Client: One tryptophan stands out on this target, an ASCH domain-containing protein from the Terrabacteria group. It sits in a helix, a broad aromatic face with acidic neighbours. What could a nanobody put against it?
The target sequence is: MIISERTAQFGWEDDDGRGMRIIRMIMDGSKTATCSPMFSYTEDELAEIYANKDQIVTVIDKDERPWCNIRMLDVFETPFGDPDPRLVSGEGAGEDAEKFRQDHRLEWKDWFEEQGYALTEQMMLVAEVFELVEVAE
The starting nanobody is: QVQLVESGGGLVQAGGSLRLSCAASGYGVDIYRMGWYRQAPGKERELVAGISSSGTKTYYADSVKGRFTISRDNAKNTVYLQMNSLKPEDTAVYYCAARGPFPLALSYWGQGTQVTVSS

The two are predicted to dock like this:
């Protein structure tokens, strides 16, 4: 597998294997989208994220080990309170936008509390939709 | 853009100590998790120690636990690696790295600082 200079990292220290579970969902096709709070990026960082559209991105774990390549099909903005259906489905919530919101309230709770930010329905997300291209040998 | 500059490397005898510093500059650096990586000649780069953006969570590779301490001073935008009880196998180029908290965050790397531990 050719390693891209563009990467997506899943996992951090003490995550109870959550990062690796996400990577396996990407590799088995059950996860086809991801998102982040838009405010967590500078203008230059956001421009680089939009530049990922149509590019190969290498999925890496917390130790920077490569697992698979994905192709970014689209990069777009969507509000947390009314999320785009491609994001809801691609995150494994089917058509259930409330399940999508509750899953992310739990996933992001500690970070938002530590930083002093509120997760509101008006908060804008940057979302990426992708397809699996190749799994590392 | 985040810019990282390492300092504090050098030559030290086994059993000695060094303190590495990583000065970070750029917008919003206080939201980034930070880490120290090392790479010995002919080996892959490895994560040595990591610290959360607030400084409240830390990680250490098993090979350095009890000997190395990572810390950060967000008022100075600086991350430190205190390295005690140094061994020849700690000889490597040490890199500071920063990454945002979410999957598609960019990674930023310093140029590295050499640490050499003589027997």
């Amino acid at each position: 597998m050719i390693i891209s200079e563009r990467t997506a990292q899943f996992g951090w220290e003490d995550d109870d294997g959550r990062g690796m579970r996400i990577i396996r969902m990407i590799m088995d096709g059950s996860k086809t989208a991801t998102c982040s709070p838009m405010f967590s990026y500078t203008e230059d960082e956001l421009a680089e994220i939009y530049a990922n559209k149509d590019q190969i991105v290498t999925v890496i774990d917390k130790d920077e080990r490569p697992w698979c390549n994905i192709r970014m099909l689209d990069v777009f903005e969507t509000p947390f309170g009314d999320p785009d259906p491609r994001l809801v489905s691609g995150e494994g919530a089917g058509e259930d936008a409330e399940k999508f919101r509750q899953d992310h309230r739990l996933e992001w709770k500690d970070w938002f509390e530590e930083q002093g930010y509120a997760l509101t329905e008006q908060m804008m997300l940057v979302a990426e939709v992708f397809e699996l291209v190749e799994v590392a040998e | 853009q985040v810019q990282l500059v390492e300092s504090g490397g050098g030559l030290v005898q086994a059993g000695g100590s060094l303190r590495l510093s990583c000065a970070a500059s750029g917008y919003g650096v206080d939201i980034y998790r930070m880490g120290w990586y090392r790479q010995a000649p002919g080996k892959e780069r490895e994560l040595v120690a990591g610290i959360s953006s607030s400084g409240t969570k830390t990680y250490y590779a098993d090979s350095v636990k009890g000997r190395f301490t990572i810390s950060r001073d967000n008022a100075k935008n600086t991350v430190y690696l205190q390295m005690n009880s140094l061994k020849p196998e700690d000889t490597a180029v040490y890199y500071c790295a920063a990454r945002g908290p979410f999957p598609l965050a960019l990674s930023y790397w310093g140029q590295g600082t050499q640490v050499t531990v003589s027997s």

Consultant: That tryptophan is the target's W111. In the starting model, the binder's F102 and P101, both in CDR3, pack on it. F102 also reaches the target's W108, S36, P37 and S40. Around this patch, the binder's Y32 hydrogen-bonds to the target's E45, and its R33 packs on the target's W12. Residues are numbered sequentially along each chain. Structures and binding effects alike are computed, not measured, and any of them could be wrong.

Client: The first mutant pairs S53A in CDR2 with L106V in CDR3. S53 hydrogen-bonds to the target's Q115, while L106 packs on its helix residues E45 and E48. Is the interaction with the target likely to be reinforced by these swaps?

Consultant: No, it is predicted to stay about as it is, so the parent sequence doesn't change. A53 has only slight contact with Q115, and V106 keeps E45 but not E48. Both side chains are smaller, and the model suggests the interface tolerates those small losses together.

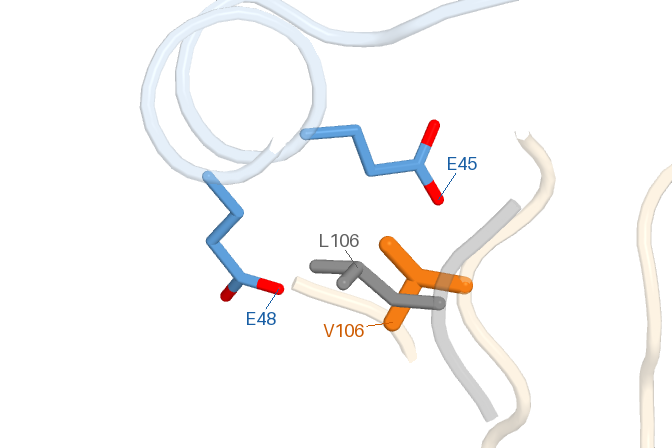
L106V beside the target's E45 and E48, with the old side chain in gray, the new one in orange and the target in blue. Throughout, dashed lines are the polar contacts of just the one model drawn; the text counts only contacts that most of the models share.

Client: Next, Y32E in CDR1 and T56L in CDR2. Y32 hydrogen-bonds to the target's E45, and T56 to its E114. If both swaps were made, would binding suffer?

Consultant: Yes, binding is predicted to suffer, and the parent sequence stays. The model gives no dependable placement for either new side chain. A likely reason is charge: E32 would bring a negative group towards the negative E45. Leucine at 56 also has no polar group to offer E114, but the two effects can't be separated.

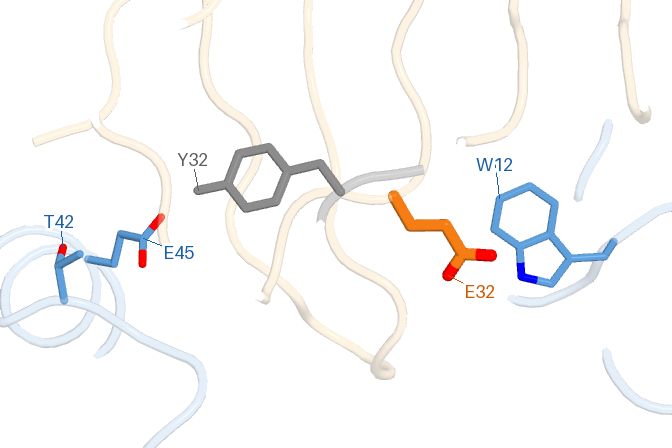
Y32E near the target's W12, T42 and E45.

Client: Now two CDR3 swaps, G100K and L106M. G100 has no steady contact with the target, and L106 packs on E45 and E48. Is this mutant an upgrade over the parent sequence?

Consultant: Yes, it's a predicted upgrade, and both swaps carry forward. K100 forms a salt bridge with the target's E45, hydrogen-bonds to the backbone of S40, and packs on S40 and Y41. M106 keeps both glutamates and adds I49. The new positive charge opposite E45 is a plausible contributor, though the swaps aren't tested apart.

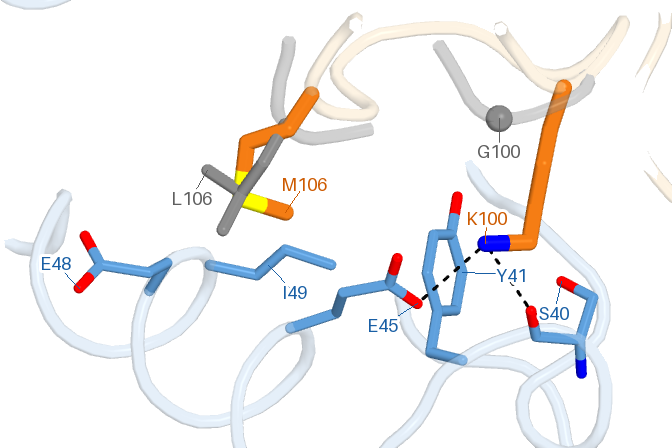
G100K and L106M with the target's S40, Y41, E45, E48 and I49.

Client: From that new parent, take R99Y and P103L, both in CDR3. R99 packs on the target's Q9 and W12, and P103 on F10, in a strand. Give a verdict: tighter, looser or the same?

Consultant: Looser, and by a large margin in the predictions. Neither swap is kept. The new contacts can't be read reliably. Tyrosine lacks arginine's positive charge and leucine lacks proline's rigid ring, so either loss could matter.

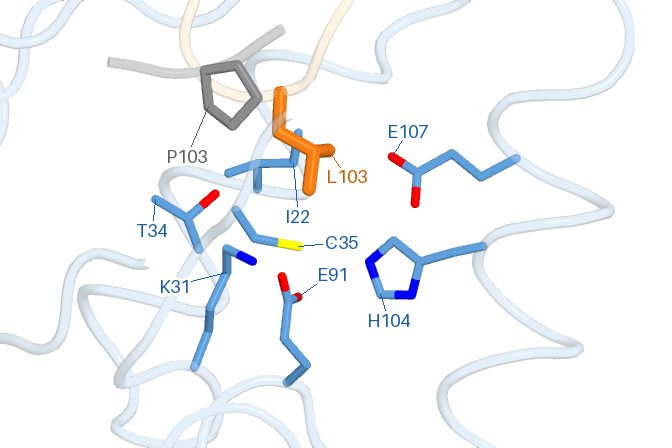
P103L, drawn with the target's I22, K31, T34, C35, E91, H104 and E107.

Client: What about P103S with G50L? P103 packs on the target's F10, while G50, in CDR2, just grazes its E13. Is the interaction likely to be reinforced?

Consultant: No, it is likely undermined, according to the prediction, and the parent sequence stands. The model doesn't settle on contacts for L50 or S103. Serine is smaller and more polar than proline, so it may suit F10 less well. Leucine's added bulk at 50 could also contribute.

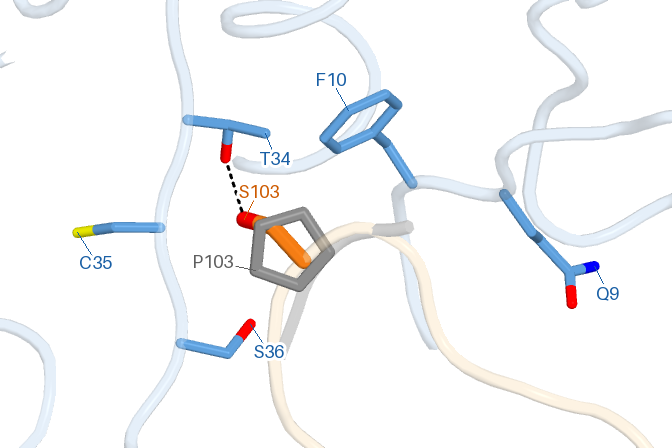
P103S near the target's Q9, F10, T34, C35 and S36.

Client: Three swaps together: R33K in CDR1, with A105S and M106P in CDR3. R33 packs on the target's W12 and E13 and bridges to E13 and D14. A105 grazes Y41, and M106 packs on E45, E48 and I49. If they were made, would binding suffer?

Consultant: No, binding is predicted to improve, and all three carry forward. The contacts don't explain it. K33 keeps W12 and the E13 bridge but loses the one to D14, S105 still only grazes Y41, and P106 keeps just E45. Hydrogen bonds from S52, S54 and T56 to E114 also disappear. Proline may help by stiffening the loop, but that is only an inference.

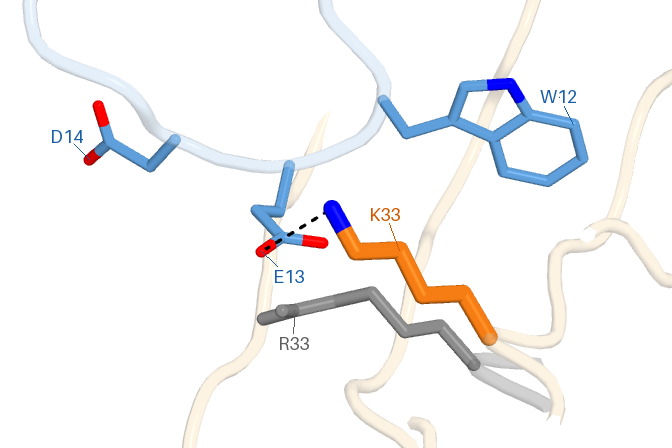
R33K facing the target's W12, E13 and D14.

Client: The next mutant combines Y32R in CDR1 with P103S and S107R in CDR3. Y32 hydrogen-bonds to E45, P103 packs on F10 and shares a backbone hydrogen bond with Q9, and S107 has no steady contact. Is it an upgrade over the parent sequence?

Consultant: No, it's a predicted downgrade, so none of it is kept. R107 does gain a salt bridge with the target's E64, and S103 retains both of P103's contacts. But R32 only brushes W111, and the bond to E45 is gone. That loss may outweigh the new bridge, although the framework contacts around E64 shift too.

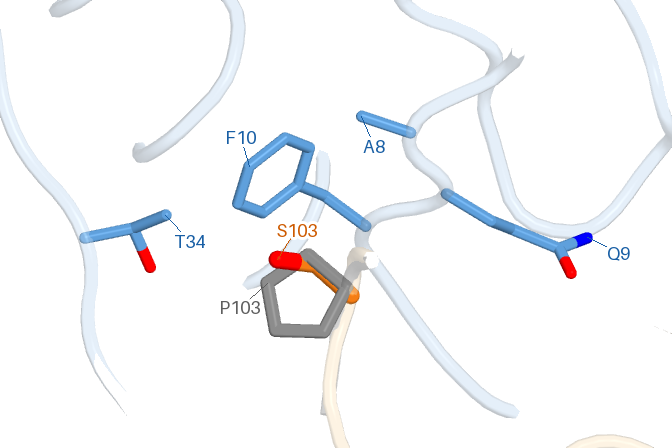
P103S beside the target's A8, Q9, F10 and T34.

Client: Consider K33R and S107E. K33 packs on the target's W12 and bridges to E13. S107 has no steady contact. Tighter, looser or the same?

Consultant: Much tighter, by prediction, and both swaps join the parent sequence. R33 simply keeps K33's contacts, and E107 sits near E64, a like charge that would not normally help. The binder's framework residue Y37 gains a hydrogen bond to Q9 and packs on D63 and E64, which may contribute. The contacts don't account for the size of the gain.

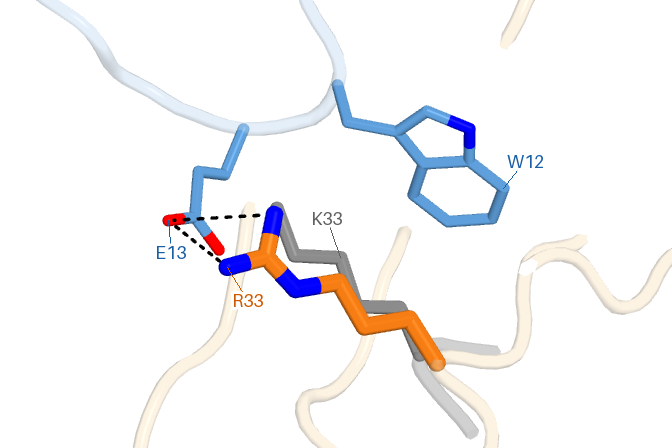
K33R against the target's W12 and E13.

Client: From here, try S53V in CDR2, with L104Y and E107I in CDR3. S53 hydrogen-bonds to E114 and Q115, L104 packs on A8, M72 and E128, and E107 lies near E64. Is the interaction likely to be reinforced?

Consultant: No, it is likely undermined, and badly, in the predictions. The parent sequence is unchanged. No new contact is modelled with confidence. Valine can't replace serine's hydrogen bonds, and tyrosine is larger than leucine, so either swap could be costly.

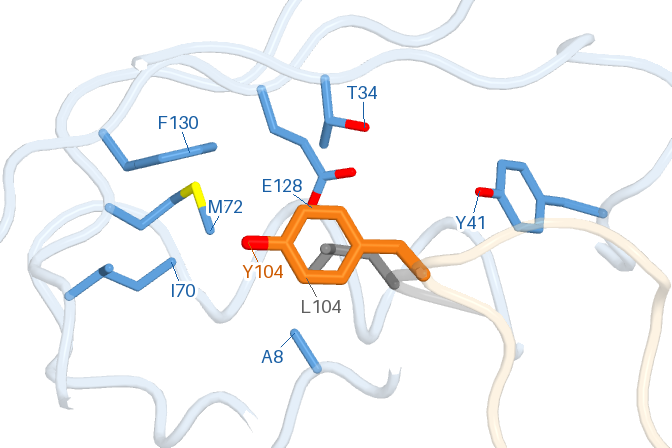
L104Y, shown with the target's A8, T34, Y41, I70, M72, E128 and F130.

Client: Then K100Y with P101I. K100 bridges to E45, hydrogen-bonds to the backbone of S40, and packs on S40 and Y41. P101 packs on W111. If these were made, would binding suffer?

Consultant: Yes, binding is predicted to suffer heavily, so K100 and P101 stay. The new side chains have no reliable placement. Tyrosine carries no positive charge for E45, which is a likely part of the loss. Any share due to P101I remains unknown.

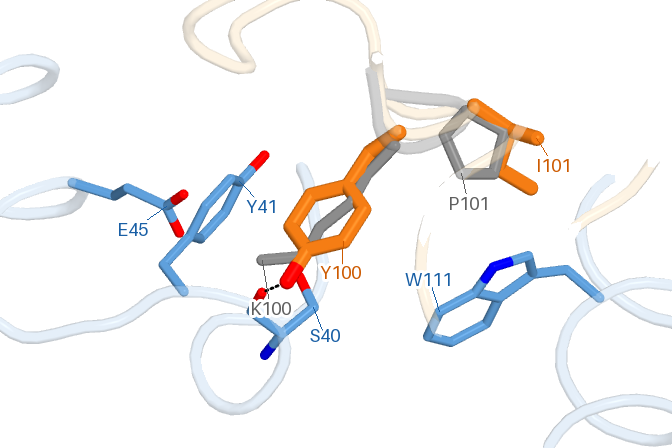
K100Y and P101I around the target's S40, Y41, E45 and W111.

Client: Proline now goes in twice, as R33P and L104P. R33 packs on W12 and bridges to E13, while L104 packs on A8, M72 and E128. Is this mutant an upgrade?

Consultant: No, it's a steep downgrade in the predictions, and the parent sequence holds. Neither proline is placed dependably. P33 has no charge to pair with E13, which probably hurts, and L104P may add to the damage.

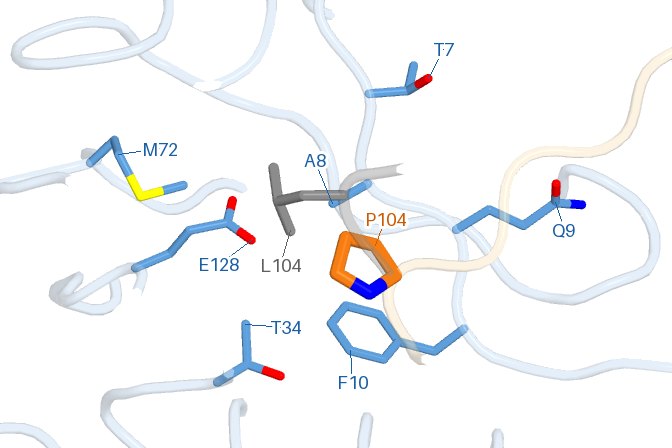
L104P near the target's T7, A8, Q9, F10, T34, M72 and E128.

Client: Next come I31L in CDR1, with S105A and P106L in CDR3. I31 packs on Q115, S105 grazes Y41, and P106 packs on E45 and E48. Tighter, looser or the same?

Consultant: Far looser, as predicted, so all three are dropped. L31 touches W111 as well as Q115, and L106 trades E48 for Y41, while A105 has no steady contact. Elsewhere, R33 loses its salt bridge with E13, and Q1 its hydrogen bond to D44. Losing those polar links may explain part of the drop.

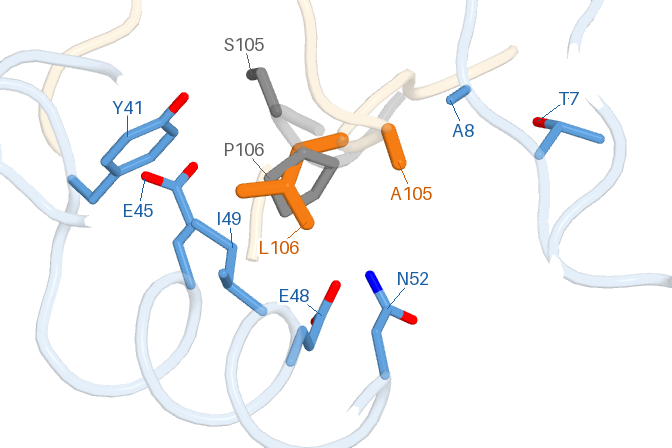
P106L and S105A by the target's T7, A8, Y41, E45, E48, I49 and N52.

Client: How about S54Y in CDR2 with E107N in CDR3? S54 packs on E114, and E107 sits close to E64. Is the interaction likely to be reinforced?

Consultant: No, it is likely undermined, with a large predicted loss, and the parent sequence stays. Y54 still packs on E114, and N107 hydrogen-bonds to Q9. Against that, Y37 loses its own bond to Q9 and Q1 loses D44. These exchanges don't clearly explain so large a drop.

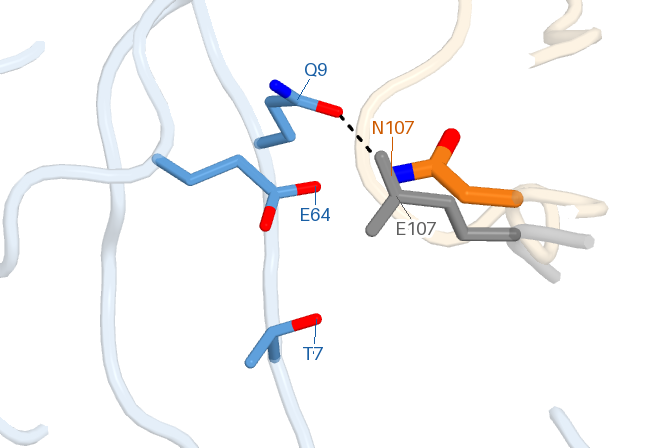
E107N with the target's T7, Q9 and E64.

Client: Back to the aromatic patch, with F102R and P106N. F102 packs on S36, P37, W108 and W111, and P106 on E45 and E48. If both were made, would binding suffer?

Consultant: Yes, severely, according to the predictions, so neither is adopted. Their new contacts are uncertain. Arginine replaces a nonpolar ring with a charged chain beside two tryptophans, a likely mismatch, though P106N may share the blame.

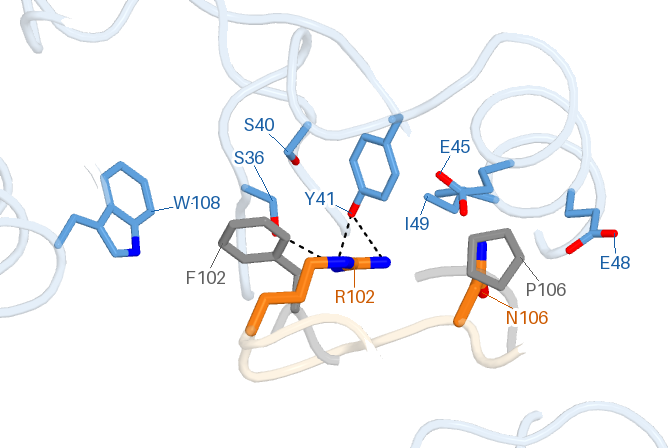
F102R and P106N near the target's S36, S40, Y41, E45, E48, I49 and W108.

Client: A gentler change there is F102Y, combined with L104Y and A97W. F102 packs on the two tryptophans, S36 and P37. L104 packs on A8, M72 and E128, and A97 has no steady contact. Is it an upgrade?

Consultant: No, it's predicted to be a major downgrade, and the parent sequence remains. The model offers no trustworthy contacts for the new residues. Y102 stays aromatic but adds a polar group, while W97 and Y104 add bulk. Crowding is a plausible cause, not a proven one.

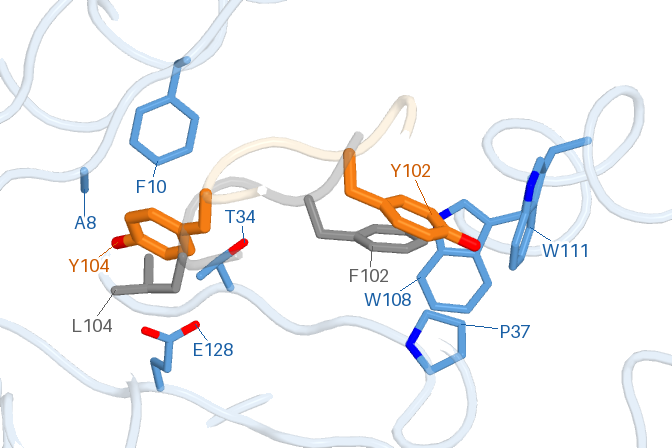
F102Y and L104Y among the target's A8, F10, T34, P37, W108, W111 and E128.

Client: Now T56E in CDR2 and P106T in CDR3. T56 only grazes E114, and P106 packs on E45 and E48. Tighter, looser or the same?

Consultant: Much looser, on the predictions, and neither swap is kept. E56 has no steady contact, and T106 only skims the two glutamates. A negative E56 is probably unwelcome near E114. The framework also loses the E44 bridge to R65, while R45 gains one to E64.

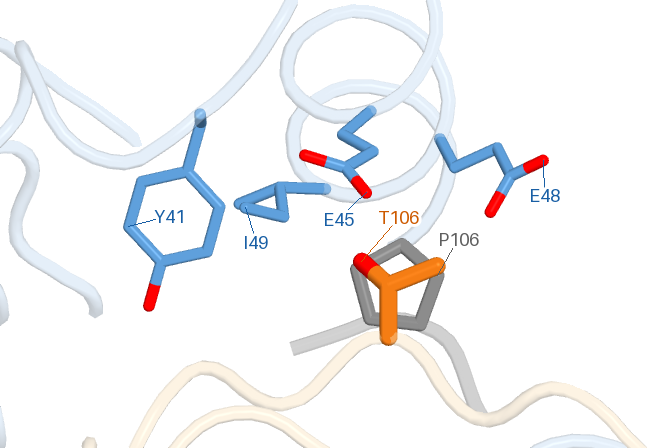
P106T beside the target's Y41, E45, E48 and I49.

Client: The last mutant joins T56S, F102G and E107Q. T56 grazes E114, F102 packs on S36, P37, W108 and W111, and E107 lies near E64. Is the interaction likely to be reinforced?

Consultant: No, it is likely undermined, again by a large predicted margin, so the parent sequence stands. The new contacts are unresolved. Glycine has no side chain to cover the tryptophans, which is the likeliest reason, though the other swaps may contribute.

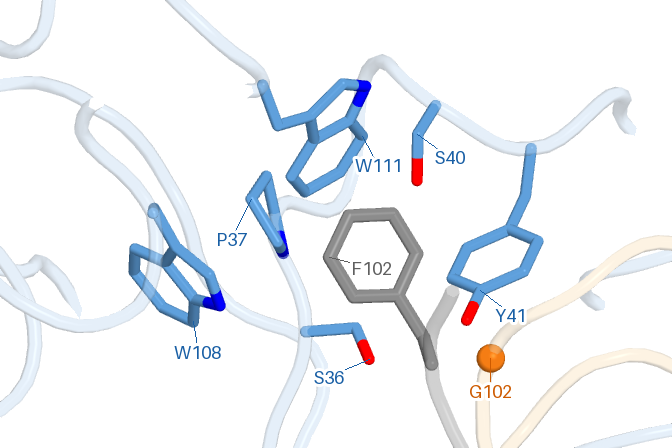
F102G by the target's S36, P37, S40, Y41, W108 and W111.

Client: Which sequence comes out best?

Consultant: The parent sequence left by K33R and S107E, predicted to bind far better than the start. Compared with that start, it carries G100K, A105S, L106P and S107E, and position 33 is arginine again.
The final sequence is: QVQLVESGGGLVQAGGSLRLSCAASGYGVDIYRMGWYRQAPGKERELVAGISSSGTKTYYADSVKGRFTISRDNAKNTVYLQMNSLKPEDTAVYYCAARKPFPLSPEYWGQGTQVTVSS

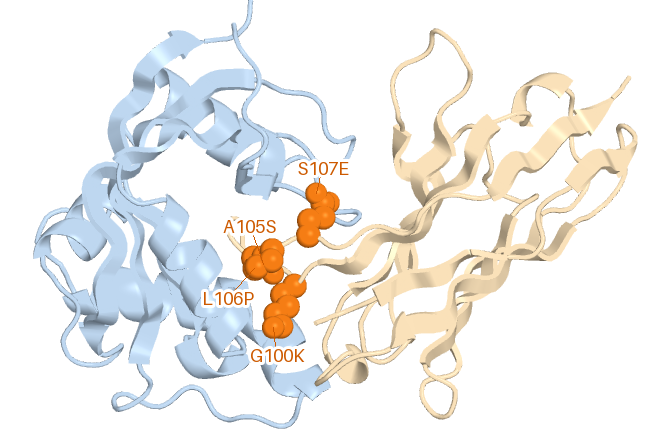
The whole final complex, with the target in pale blue, the binder in pale orange and the side chains that differ from the start as orange spheres.

Client: What does this target want from a binder?

Consultant: The predictions favor a nonpolar aromatic at binder position 102, against the target's W108 and W111. Arginine, tyrosine and glycine there all came in mutants that fell far behind, though never alone. Keep P101 on W111 and a midsized nonpolar leucine at 104, by A8 and M72. Tyrosine or proline at 104 is best avoided.

The acidic rim favors positive charge: K100 for E45, and arginine or lysine at 33 for E13. Position 32 favors tyrosine, which hydrogen-bonds to E45. Both glutamate and arginine there accompanied losses.

Proline looks best at 103, near F10, and at 106, near E45 and E48, though every test of either was a combination. In CDR2, keep small polar residues at 53, 54 and 56 near E114 and Q115. S53A was tolerated in an early pairing, but the bulkier or charged swaps there all came with losses.

Position 107 is the least certain. Glutamate arrived with a large predicted gain despite sitting near E64, and an arginine that bridged to E64 came in a weaker mutant. Keep the glutamate, but don't treat its charge as the explanation.